# Reading a nanobody interface on a RelE/ParE family toxin

## The surface and the starting design

The surface covered by this binder is mostly helical. Tyrosines, leucines and a valine form greasy patches, and many glutamates and aspartates surround them, giving the site a strongly acidic character. A tryptophan and another valine on neighbouring strands extend it at one side. The target is a type II toxin-antitoxin system RelE/ParE family toxin from Flavobacterium; such toxins are normally held in check by a partner antitoxin.

Target sequence: MEVIWTEKAEKTYSKNYEYLVENWSLTIAEKFDEEVLKTIDIISKNPHLGLYNRDFDFSSILVVKQITLFYTVVGGKILLLLFHDNRQKEVKDLF

The binder is a nanobody, a single antibody domain that reaches its target mainly through three loops, CDR1, CDR2 and CDR3.

Starting binder sequence: QVQLVETGGGLVQAGGSLRLSCAASGNTSDIRFMGWYRQAPGKQRELVAAILDSGITNYADSVQGRFTISRDNAKNAVYLQMNSLTPEDTAVYFCNAKLKFGTSPSEKRDYWGQGTQVTVSS

The two are predicted to dock like this:
Amino acid sequence: MEVIWTEKAEKTYSKNYEYLVENWSLTIAEKFDEEVLKTIDIISKNPHLGLYNRDFDFSSILVVKQITLFYTVVGGKILLLLFHDNRQKEVKDLF
Amino acid sequence: QVQLVETGGGLVQAGGSLRLSCAASGNTSDIRFMGWYRQAPGKQRELVAAILDSGITNYADSVQGRFTISRDNAKNAVYLQMNSLTPEDTAVYFCNAKLKFGTSPSEKRDYWGQGTQVTVSS
Repeated sequence: MEVIWTEKAEKTYSKNYEYLVENWSLTIAEKFDEEVLKTIDIISKNPHLGLYNRDFDFSSILVVKQITLFYTVVGGKILLLLFHDNRQKEVKDLF
Repeated sequence: QVQLVETGGGLVQAGGSLRLSCAASGNTSDIRFMGWYRQAPGKQRELVAAILDSGITNYADSVQGRFTISRDNAKNAVYLQMNSLTPEDTAVYFCNAKLKFGTSPSEKRDYWGQGTQVTVSS
């Protein structure tokens, strides 16, 4: 299934990557990038693996302990919505 | 596809300085990271310094305060100024570029130069 990066997904990915470089290490940031690719590959093959939220019509999956990927399936494609830092506000506050 | 060309390696005495350059060409618009790694004989390749597309820098502890990474966006080039060199800095130095926004693990997003030898004599 085709995967599409939204502008918000790109911005939140970059924010999380930069946070990890600045506050942890480049090694941890690179591990986050590797886990992002693995997660995208998994959901591209099985989009229903994420936790579906009926109230907002999206799915979520952990990338790493602190960061959750939100996505939806539209028109037979996977739309990446955002990469949420689990220590921040609830995801409903970000939409 | 990204190609990386390194220059500036060589032989220098302890306490001396060198400046490494790496020019990126090809499809460079999605580079999130450019940096320098080094590998000494019998050791694993290790990060020396990196600079993100945002301008954020990161340094190995062993080079902090002696090495400075910088970027010229107009030329798609990065530079590593290496001061106060010691024989322990002797290694092959590799330029690295990493792209962002991948969609599969099989996608090539990690590019390396051929490496340039830095030798610091005592």

Residues are numbered sequentially along each chain, not by an antibody scheme. All structures and outcomes here come from a structure prediction model, not from experiments, so whether any of these designs really binds is unknown.

In the starting model, binder Arg32 and Arg109 pair with acidic target residues, Leu52 and Ile56 of CDR2 lie along a target helix, and Phe101 of CDR3 rests among target Trp5, Glu10 and Tyr13. Each variant below is built on the current lead, the best design so far.

## CDR1 beside the acidic helices

The first variant is Arg32Gln, in CDR1. Computed binding goes up by a large margin, and this becomes the current lead. Arg32 packs on target Tyr17 and forms salt bridges with target Glu30 and Asp33. Gln32 gives up both charge pairs, keeps Tyr17 and gains a hydrogen bond to target Tyr13. Meanwhile, binder Lys98 picks up a salt bridge with Asp33. A likely reason is that a neutral, polar side chain suits the tyrosines here, while other basic residues of the binder can serve the acids.

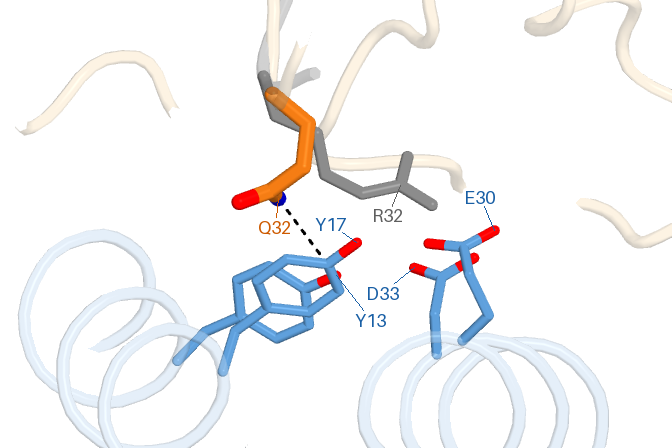
Binder substitution Arg32Gln, with the old side chain in gray, the new one in orange and target Tyr13, Tyr17, Glu30 and Asp33 in blue. In every panel, a dashed line is a polar contact in that particular model; only those that persist from model to model count as bonds in the text.

The next variant, Gly102Leu, puts a sizeable greasy side chain on a CDR3 residue that had none. It is predicted to impair binding severely, so the Arg32Gln design remains the current lead. Residue 102 keeps its backbone hydrogen bond to target Trp5, but its neighbours suffer: Phe101 loses its own backbone hydrogen bond to Trp5, Thr103 leaves target Val3 and Pro105 leaves target Asp41. The added bulk may disturb the loop in this background.

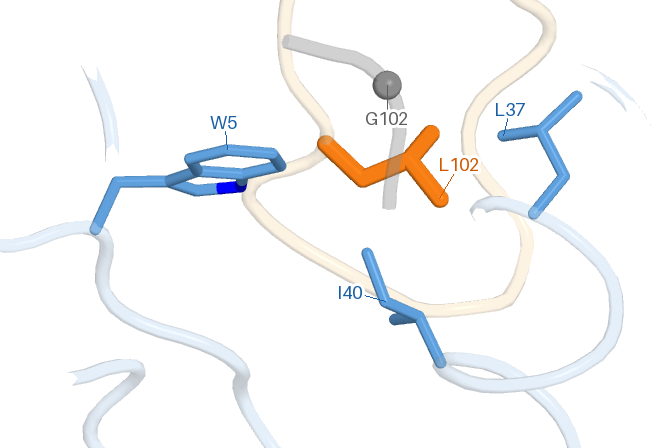
Binder substitution Gly102Leu, shown with target Trp5, Leu37 and Ile40.

Phe33Val + Gly102Leu repeats that change and also trims an aromatic side chain in CDR1. The modelled interface deteriorates greatly, and the current lead stands. Phe33 packs on target Leu26 and Glu30, whereas Val33 only grazes Tyr17. Leu102 now reaches target Leu37 but no longer bonds to Trp5, and Lys98 loses its salt bridge with Asp33. The smaller Val33 plausibly leaves less greasy contact, though the pair cannot show how much either substitution matters.

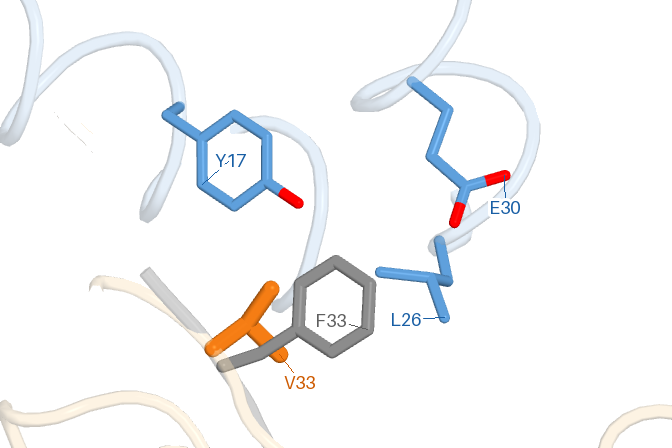
Binder substitution Phe33Val, shown with target Tyr17, Leu26 and Glu30.

## CDR2 at the target's Ser25 and Leu26

Asp30Asn + Phe33Val + Asn58Glu combines two CDR1 substitutions with one in CDR2. It is predicted to improve binding and becomes the current lead. Residue 30 has no steady target contact before or after, and Val33 again touches the target only lightly. At position 58, the Asn side chain hydrogen-bonds to the backbone of target Leu26; Glu58 keeps that bond and adds packing on target Ser25 and Leu26. This longer side chain may help, but the three substitutions came together, and the Lys98–Asp33 salt bridge is lost.

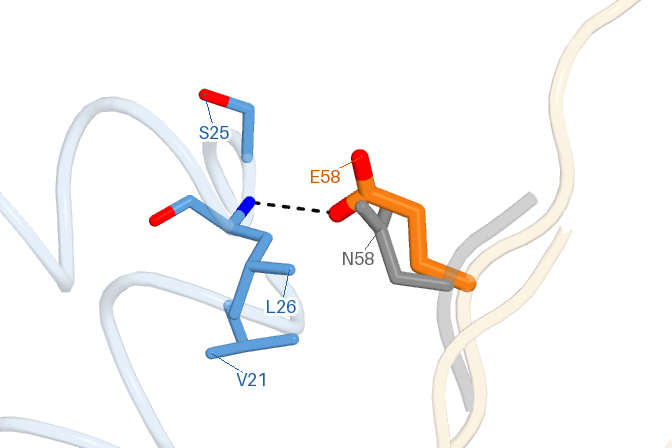
Binder substitution Asn58Glu, shown with target Val21, Ser25 and Leu26.

## CDR3 around the target's Trp5

Phe101Tyr + Gly102Ala makes two small additions to CDR3: a hydroxyl on an aromatic ring and a methyl group next door. Computed binding goes down sharply, leaving the current lead in place. Ala102 keeps the backbone hydrogen bond to target Trp5. Tyr101 still packs on Trp5, but loses its own backbone hydrogen bond there and the contacts with target Glu10 and Tyr13. The extra polar group may fit poorly where Phe101 sat, although Gly102Ala could also contribute.

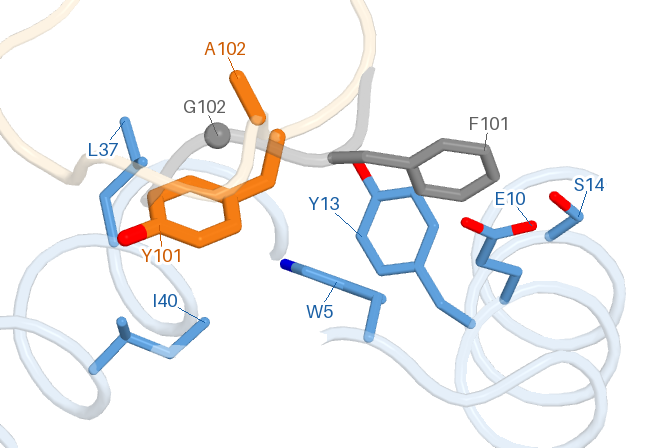
Binder substitutions Phe101Tyr and Gly102Ala, shown with target Trp5, Glu10, Tyr13, Ser14, Leu37 and Ile40.

Asp53Ser + Ser104Asp + Arg109Gly changes charge at three places, one in CDR2 and two in CDR3. This variant is expected to reduce affinity greatly; the current lead is kept. Asp53 lies near target Glu18, a like-charged neighbour, and Ser53 removes that clash. Yet Gly109 cannot replace Arg109's salt bridge with target Asp33, and Asp104 makes no steady contact. Contacts from Phe101, Thr103 and Pro105 also disappear. Loss of the positive charge at 109 is a reasonable suspect, not an isolated cause.

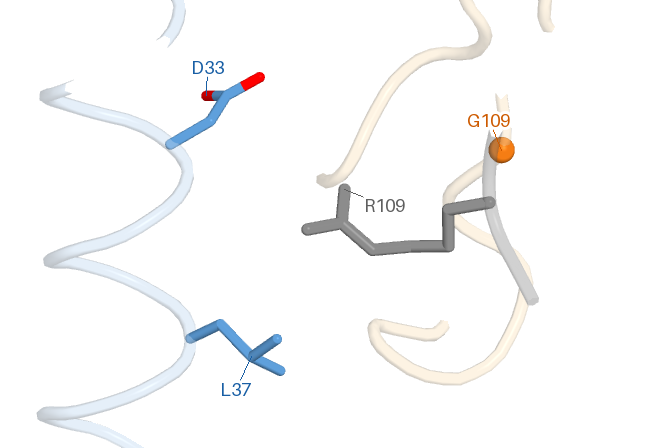
Binder substitution Arg109Gly, shown with target Asp33 and Leu37.

Gln32Leu + Ile56Ser makes CDR1 greasier and CDR2 more polar. The modelled interface deteriorates markedly, so the current lead is unchanged. Leu32 packs on target Tyr13 and Tyr17, and Ser56 hydrogen-bonds to target Glu22. However, Ser56 drops Ile56's packing on target Glu18 and Val21, while Phe101 loses its backbone bond to Trp5 and Thr103 leaves Val3. Less greasy surface at 56 may be part of the cost; the two substitutions are not separated.

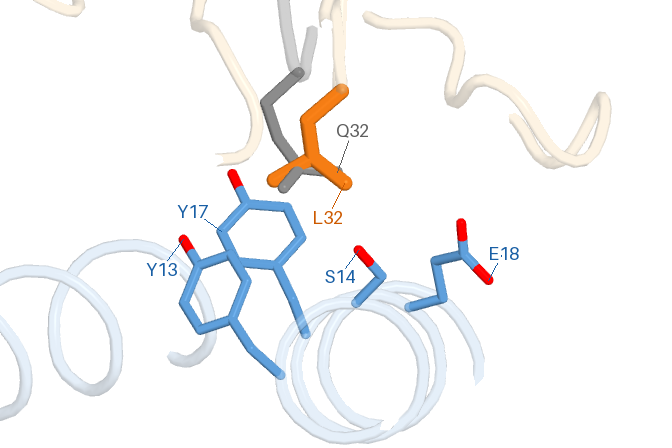
Binder substitution Gln32Leu, shown with target Tyr13, Ser14, Tyr17 and Glu18.

Ile56Met + Gly102Phe swaps one greasy side chain for another in CDR2 and places a large aromatic in CDR3. It is predicted to impair binding badly, and the current lead holds. Met56 keeps target Val21 and Glu22 but leaves Glu18. Phe102 packs on Trp5 and Glu10, while Phe101 shifts towards target Val36, Leu37 and Ile40, losing Glu10 and its backbone bond to Trp5. Two bulky rings side by side may compete for the same space.

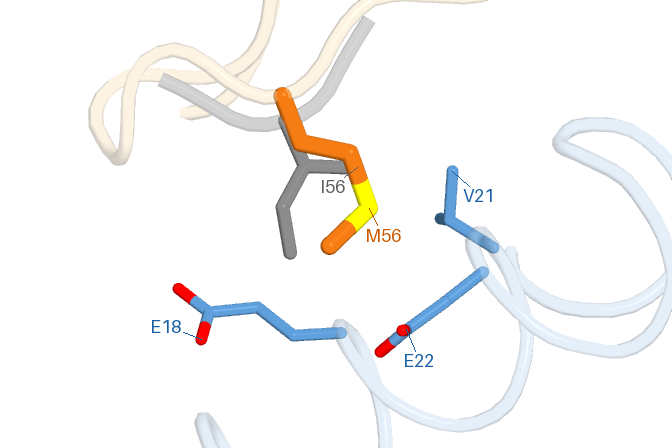
Binder substitution Ile56Met, shown with target Glu18, Val21 and Glu22.

## From the CDR1 rim to the charged end of CDR3

Ser29Phe puts a large aromatic side chain near the start of CDR1. Computed binding is essentially unchanged, and the current lead is retained. Neither Ser29 nor Phe29 makes a steady contact with the target, which offers a simple explanation: greasy surface adds little if it does not reach the partner.

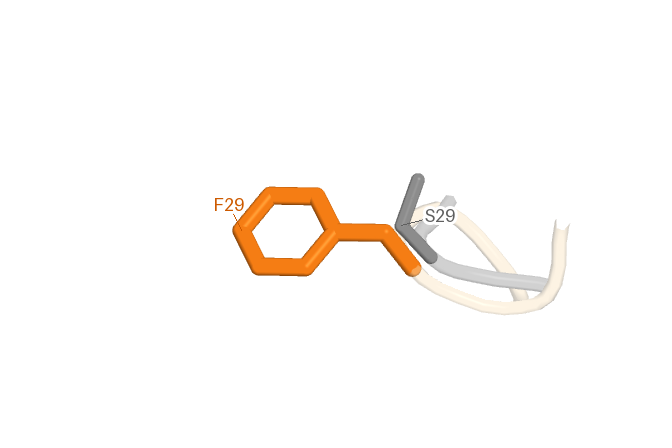
Binder substitution Ser29Phe, with no target residue close enough to be drawn.

Glu58Asn + Thr103Phe + Arg109Lys restores the original residue at 58 and alters two CDR3 positions. It is expected to reduce affinity by a wide margin, so the current lead remains. Asn58 still hydrogen-bonds to the target backbone, at Val21 and Leu26. Phe103 loses Thr103's packing on Val3, and Lys109, despite keeping the positive charge, makes no steady contact where Arg109 had paired with Asp33. Charge alone evidently does not guarantee the salt bridge, but the blame cannot be divided among the three.

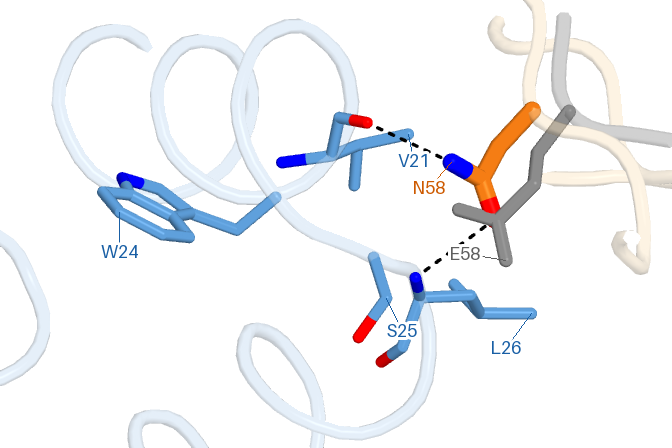
Binder substitution Glu58Asn, shown with target Val21, Trp24, Ser25 and Leu26.

Gln32Arg + Val33His + Gly102Leu returns the starting arginine to CDR1, adds a histidine beside it and revisits leucine in CDR3. The modelled interface deteriorates drastically, and the current lead stays. Here the model does not settle on a trustworthy placement of the binder, so there are no contacts to interpret. The result counts against the combination without revealing which substitution is responsible.

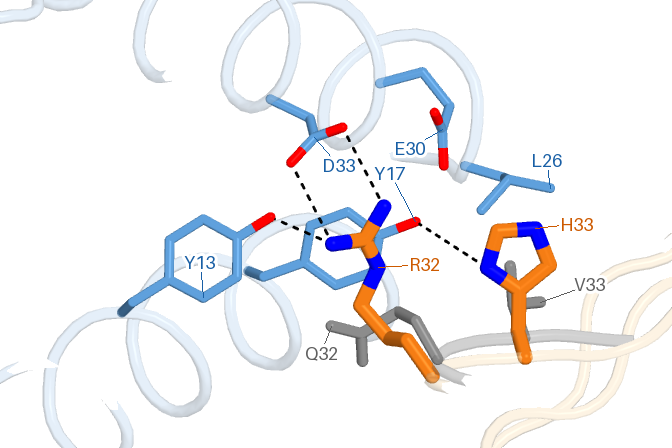
Binder substitutions Gln32Arg and Val33His, shown with target Tyr13, Tyr17, Leu26, Glu30 and Asp33.

## Binder position 101

Phe101Ser replaces the CDR3 aromatic with a small polar residue, and nothing else changes. It is predicted to impair binding severely; the current lead is kept. Ser101 actually gains hydrogen bonds to target Tyr13 and Asp33, and still packs on Trp5 and Tyr13. But it loses packing on Glu10 and the backbone bond to Trp5, and Lys98 gives up its salt bridge with Glu30. The new polar contacts probably do not make up for the missing aromatic bulk.

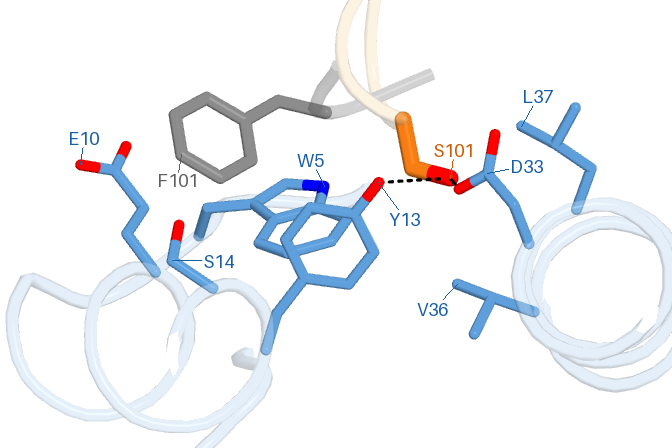
Binder substitution Phe101Ser, shown with target Trp5, Glu10, Tyr13, Ser14, Asp33, Val36 and Leu37.

Phe101Lys tests a long, positively charged side chain at the same position. Computed binding goes down, though less steeply than with serine, and the current lead stands. Lys101 packs on Trp5 and forms a salt bridge with Glu10, which neighbouring Lys100 also pairs with. Lost are the packing on Tyr13 and the backbone hydrogen bond to Trp5. A charge matched to Glu10 seems not to compensate fully for an aromatic ring.

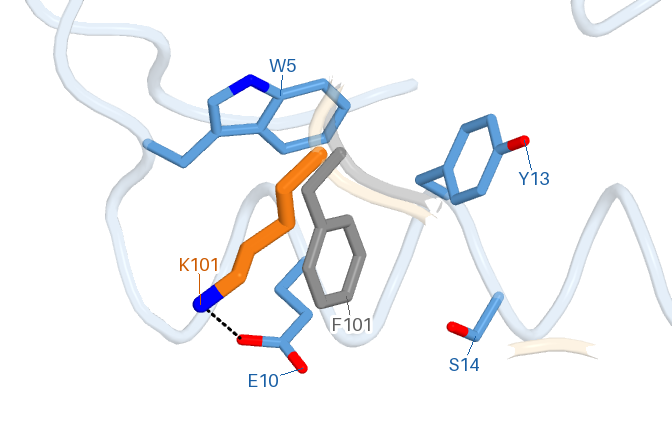
Binder substitution Phe101Lys, shown with target Trp5, Glu10, Tyr13 and Ser14.

## Polar side chains in CDR1 and CDR2

Gln32Asn + Glu58Asn shortens one polar side chain in each of two loops. The variant is expected to reduce affinity, leaving the current lead in place. Asn32 makes only glancing contact with target Tyr13 and Tyr17, and Asn58 does the same with Val21 and Leu26, losing the hydrogen bond to Leu26's backbone. The Lys98–Glu30 salt bridge goes too. Reduced reach is a plausible common cause, but the shares of the two positions are unknown.

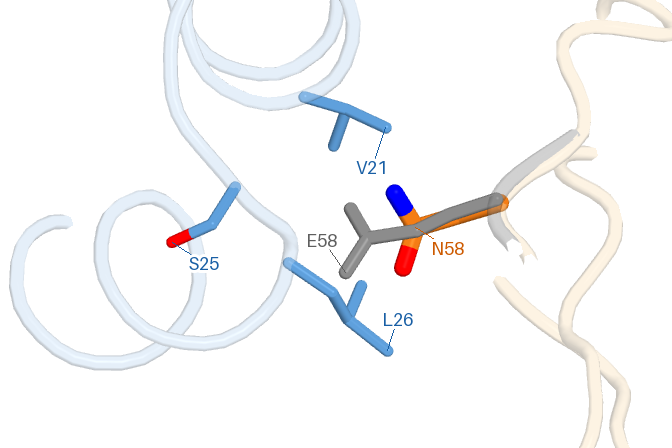
Binder substitution Glu58Asn, shown with target Val21, Ser25 and Leu26.

Ser54Asn enlarges a polar side chain in CDR2. The modelled interface stays about the same, so the current lead is not replaced. Ser54 packs on target Glu18; Asn54 does so too and adds a hydrogen bond. The contacts do not explain why this apparent gain brings no predicted benefit.

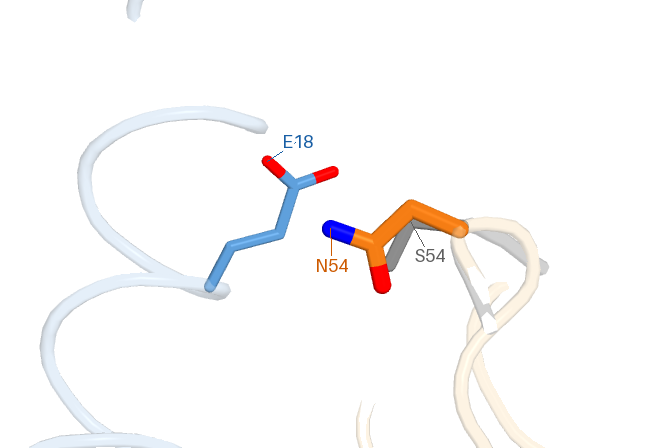
Binder substitution Ser54Asn, shown with target Glu18.

## CDR3 and CDR2 together

Leu99Arg + Gly102Leu brings a positive charge into CDR3 and leucine once more to position 102. It is predicted to improve binding and becomes the current lead. Arg99 makes no steady target contact. Leu102 keeps the backbone bond to Trp5 and packs on Leu37, while Arg109 gains a hydrogen bond to Tyr17 and a salt bridge with Glu30. Greasy contact with Leu37 may help, but the role of Arg99 remains open, as does the effect of Leu102 alone in this background.

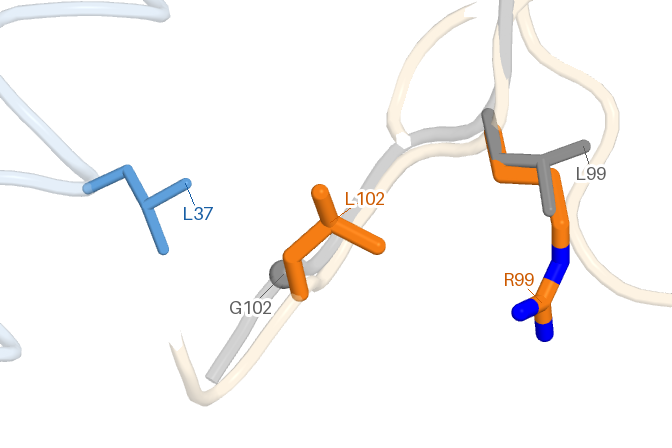
Binder substitutions Gly102Leu and Leu99Arg, shown with target Leu37.

Glu58Phe, a single substitution in CDR2, exchanges a charged side chain for an aromatic one. Computed binding goes down, and the current lead is unchanged. Phe58 still packs on target Ser25 and Leu26, but cannot make Glu58's side-chain hydrogen bond to the Leu26 backbone. The Lys98–Glu30 salt bridge is also lost. Greasy packing alone therefore seems a poor substitute for a polar group here.

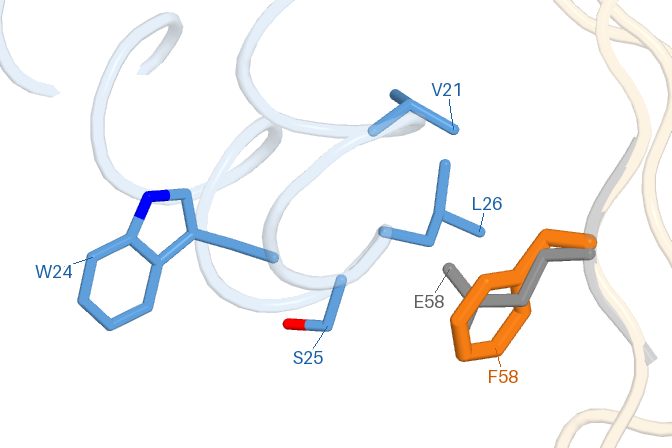
Binder substitution Glu58Phe, shown with target Val21, Trp24, Ser25 and Leu26.

Ile56Leu + Lys100Asn + Phe101Val makes one substitution in CDR2 and two in CDR3. It is predicted to impair binding severely, and the current lead holds. Leu56 preserves all of Ile56's contacts, and Lys100 had barely met the target. Val101 packs on Trp5, Tyr13, Asp33 and Leu37, but loses Glu10 and the backbone bond to Trp5; Leu102 loses its backbone bond as well. The smaller, non-aromatic residue at 101 is a likely contributor, not a proven one.

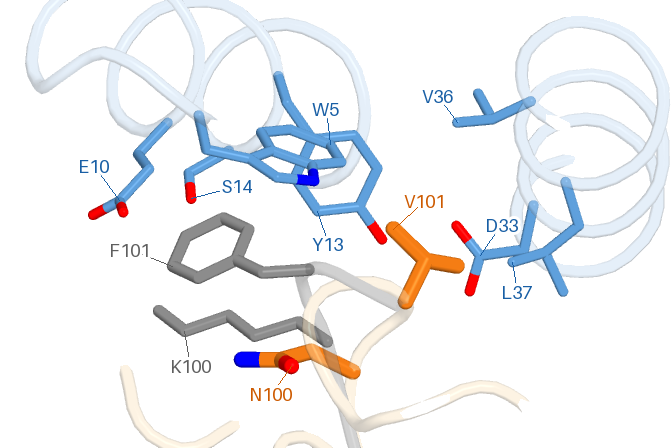
Binder substitutions Phe101Val and Lys100Asn, shown with target Trp5, Glu10, Tyr13, Ser14, Asp33, Val36 and Leu37.

## What this target wants from a binder

The overall best design is the Leu99Arg + Gly102Leu variant, which also carries Asp30Asn, Arg32Gln, Phe33Val and Asn58Glu. Its computed binding is far better than that of the starting design.

Final binder sequence: QVQLVETGGGLVQAGGSLRLSCAASGNTSNIQVMGWYRQAPGKQRELVAAILDSGITEYADSVQGRFTISRDNAKNAVYLQMNSLTPEDTAVYFCNAKRKFLTSPSEKRDYWGQGTQVTVSS

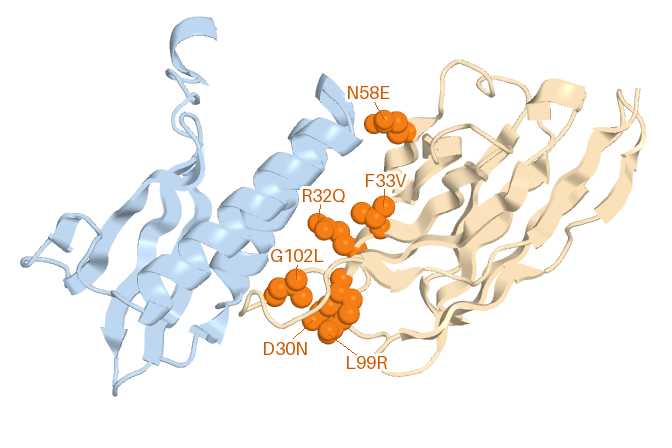
The whole final complex, with the target in pale blue, the binder in pale orange and the side chains that differ from the start as orange spheres.

The predictions favor an aromatic, uncharged side chain at binder position 101, against target Trp5, Glu10 and Tyr13. Phenylalanine outperforms serine and lysine in single substitutions; tyrosine and valine also fare badly, but only in combinations.

At position 32, near target Tyr13 and Tyr17, they favor glutamine over arginine. Leucine and asparagine appear only in losing combinations. At 58, glutamate can both pack on target Ser25 and Leu26 and bond to the Leu26 backbone; phenylalanine alone is worse, while the case against asparagine is less direct.

The acidic target residues Glu30 and Asp33 call for positive charge, supplied by Lys98 and Arg109. Keeping Arg109 is prudent, since glycine and lysine there occur only in poor combinations. The same caution supports a greasy Ile56 along the target helix.

Position 102 depends on context: leucine is harmful in the early lead but part of the best design. Avoid judging it alone, avoid trading Phe101 for extra polar contacts, and expect little from enlarging residues 29 or 54.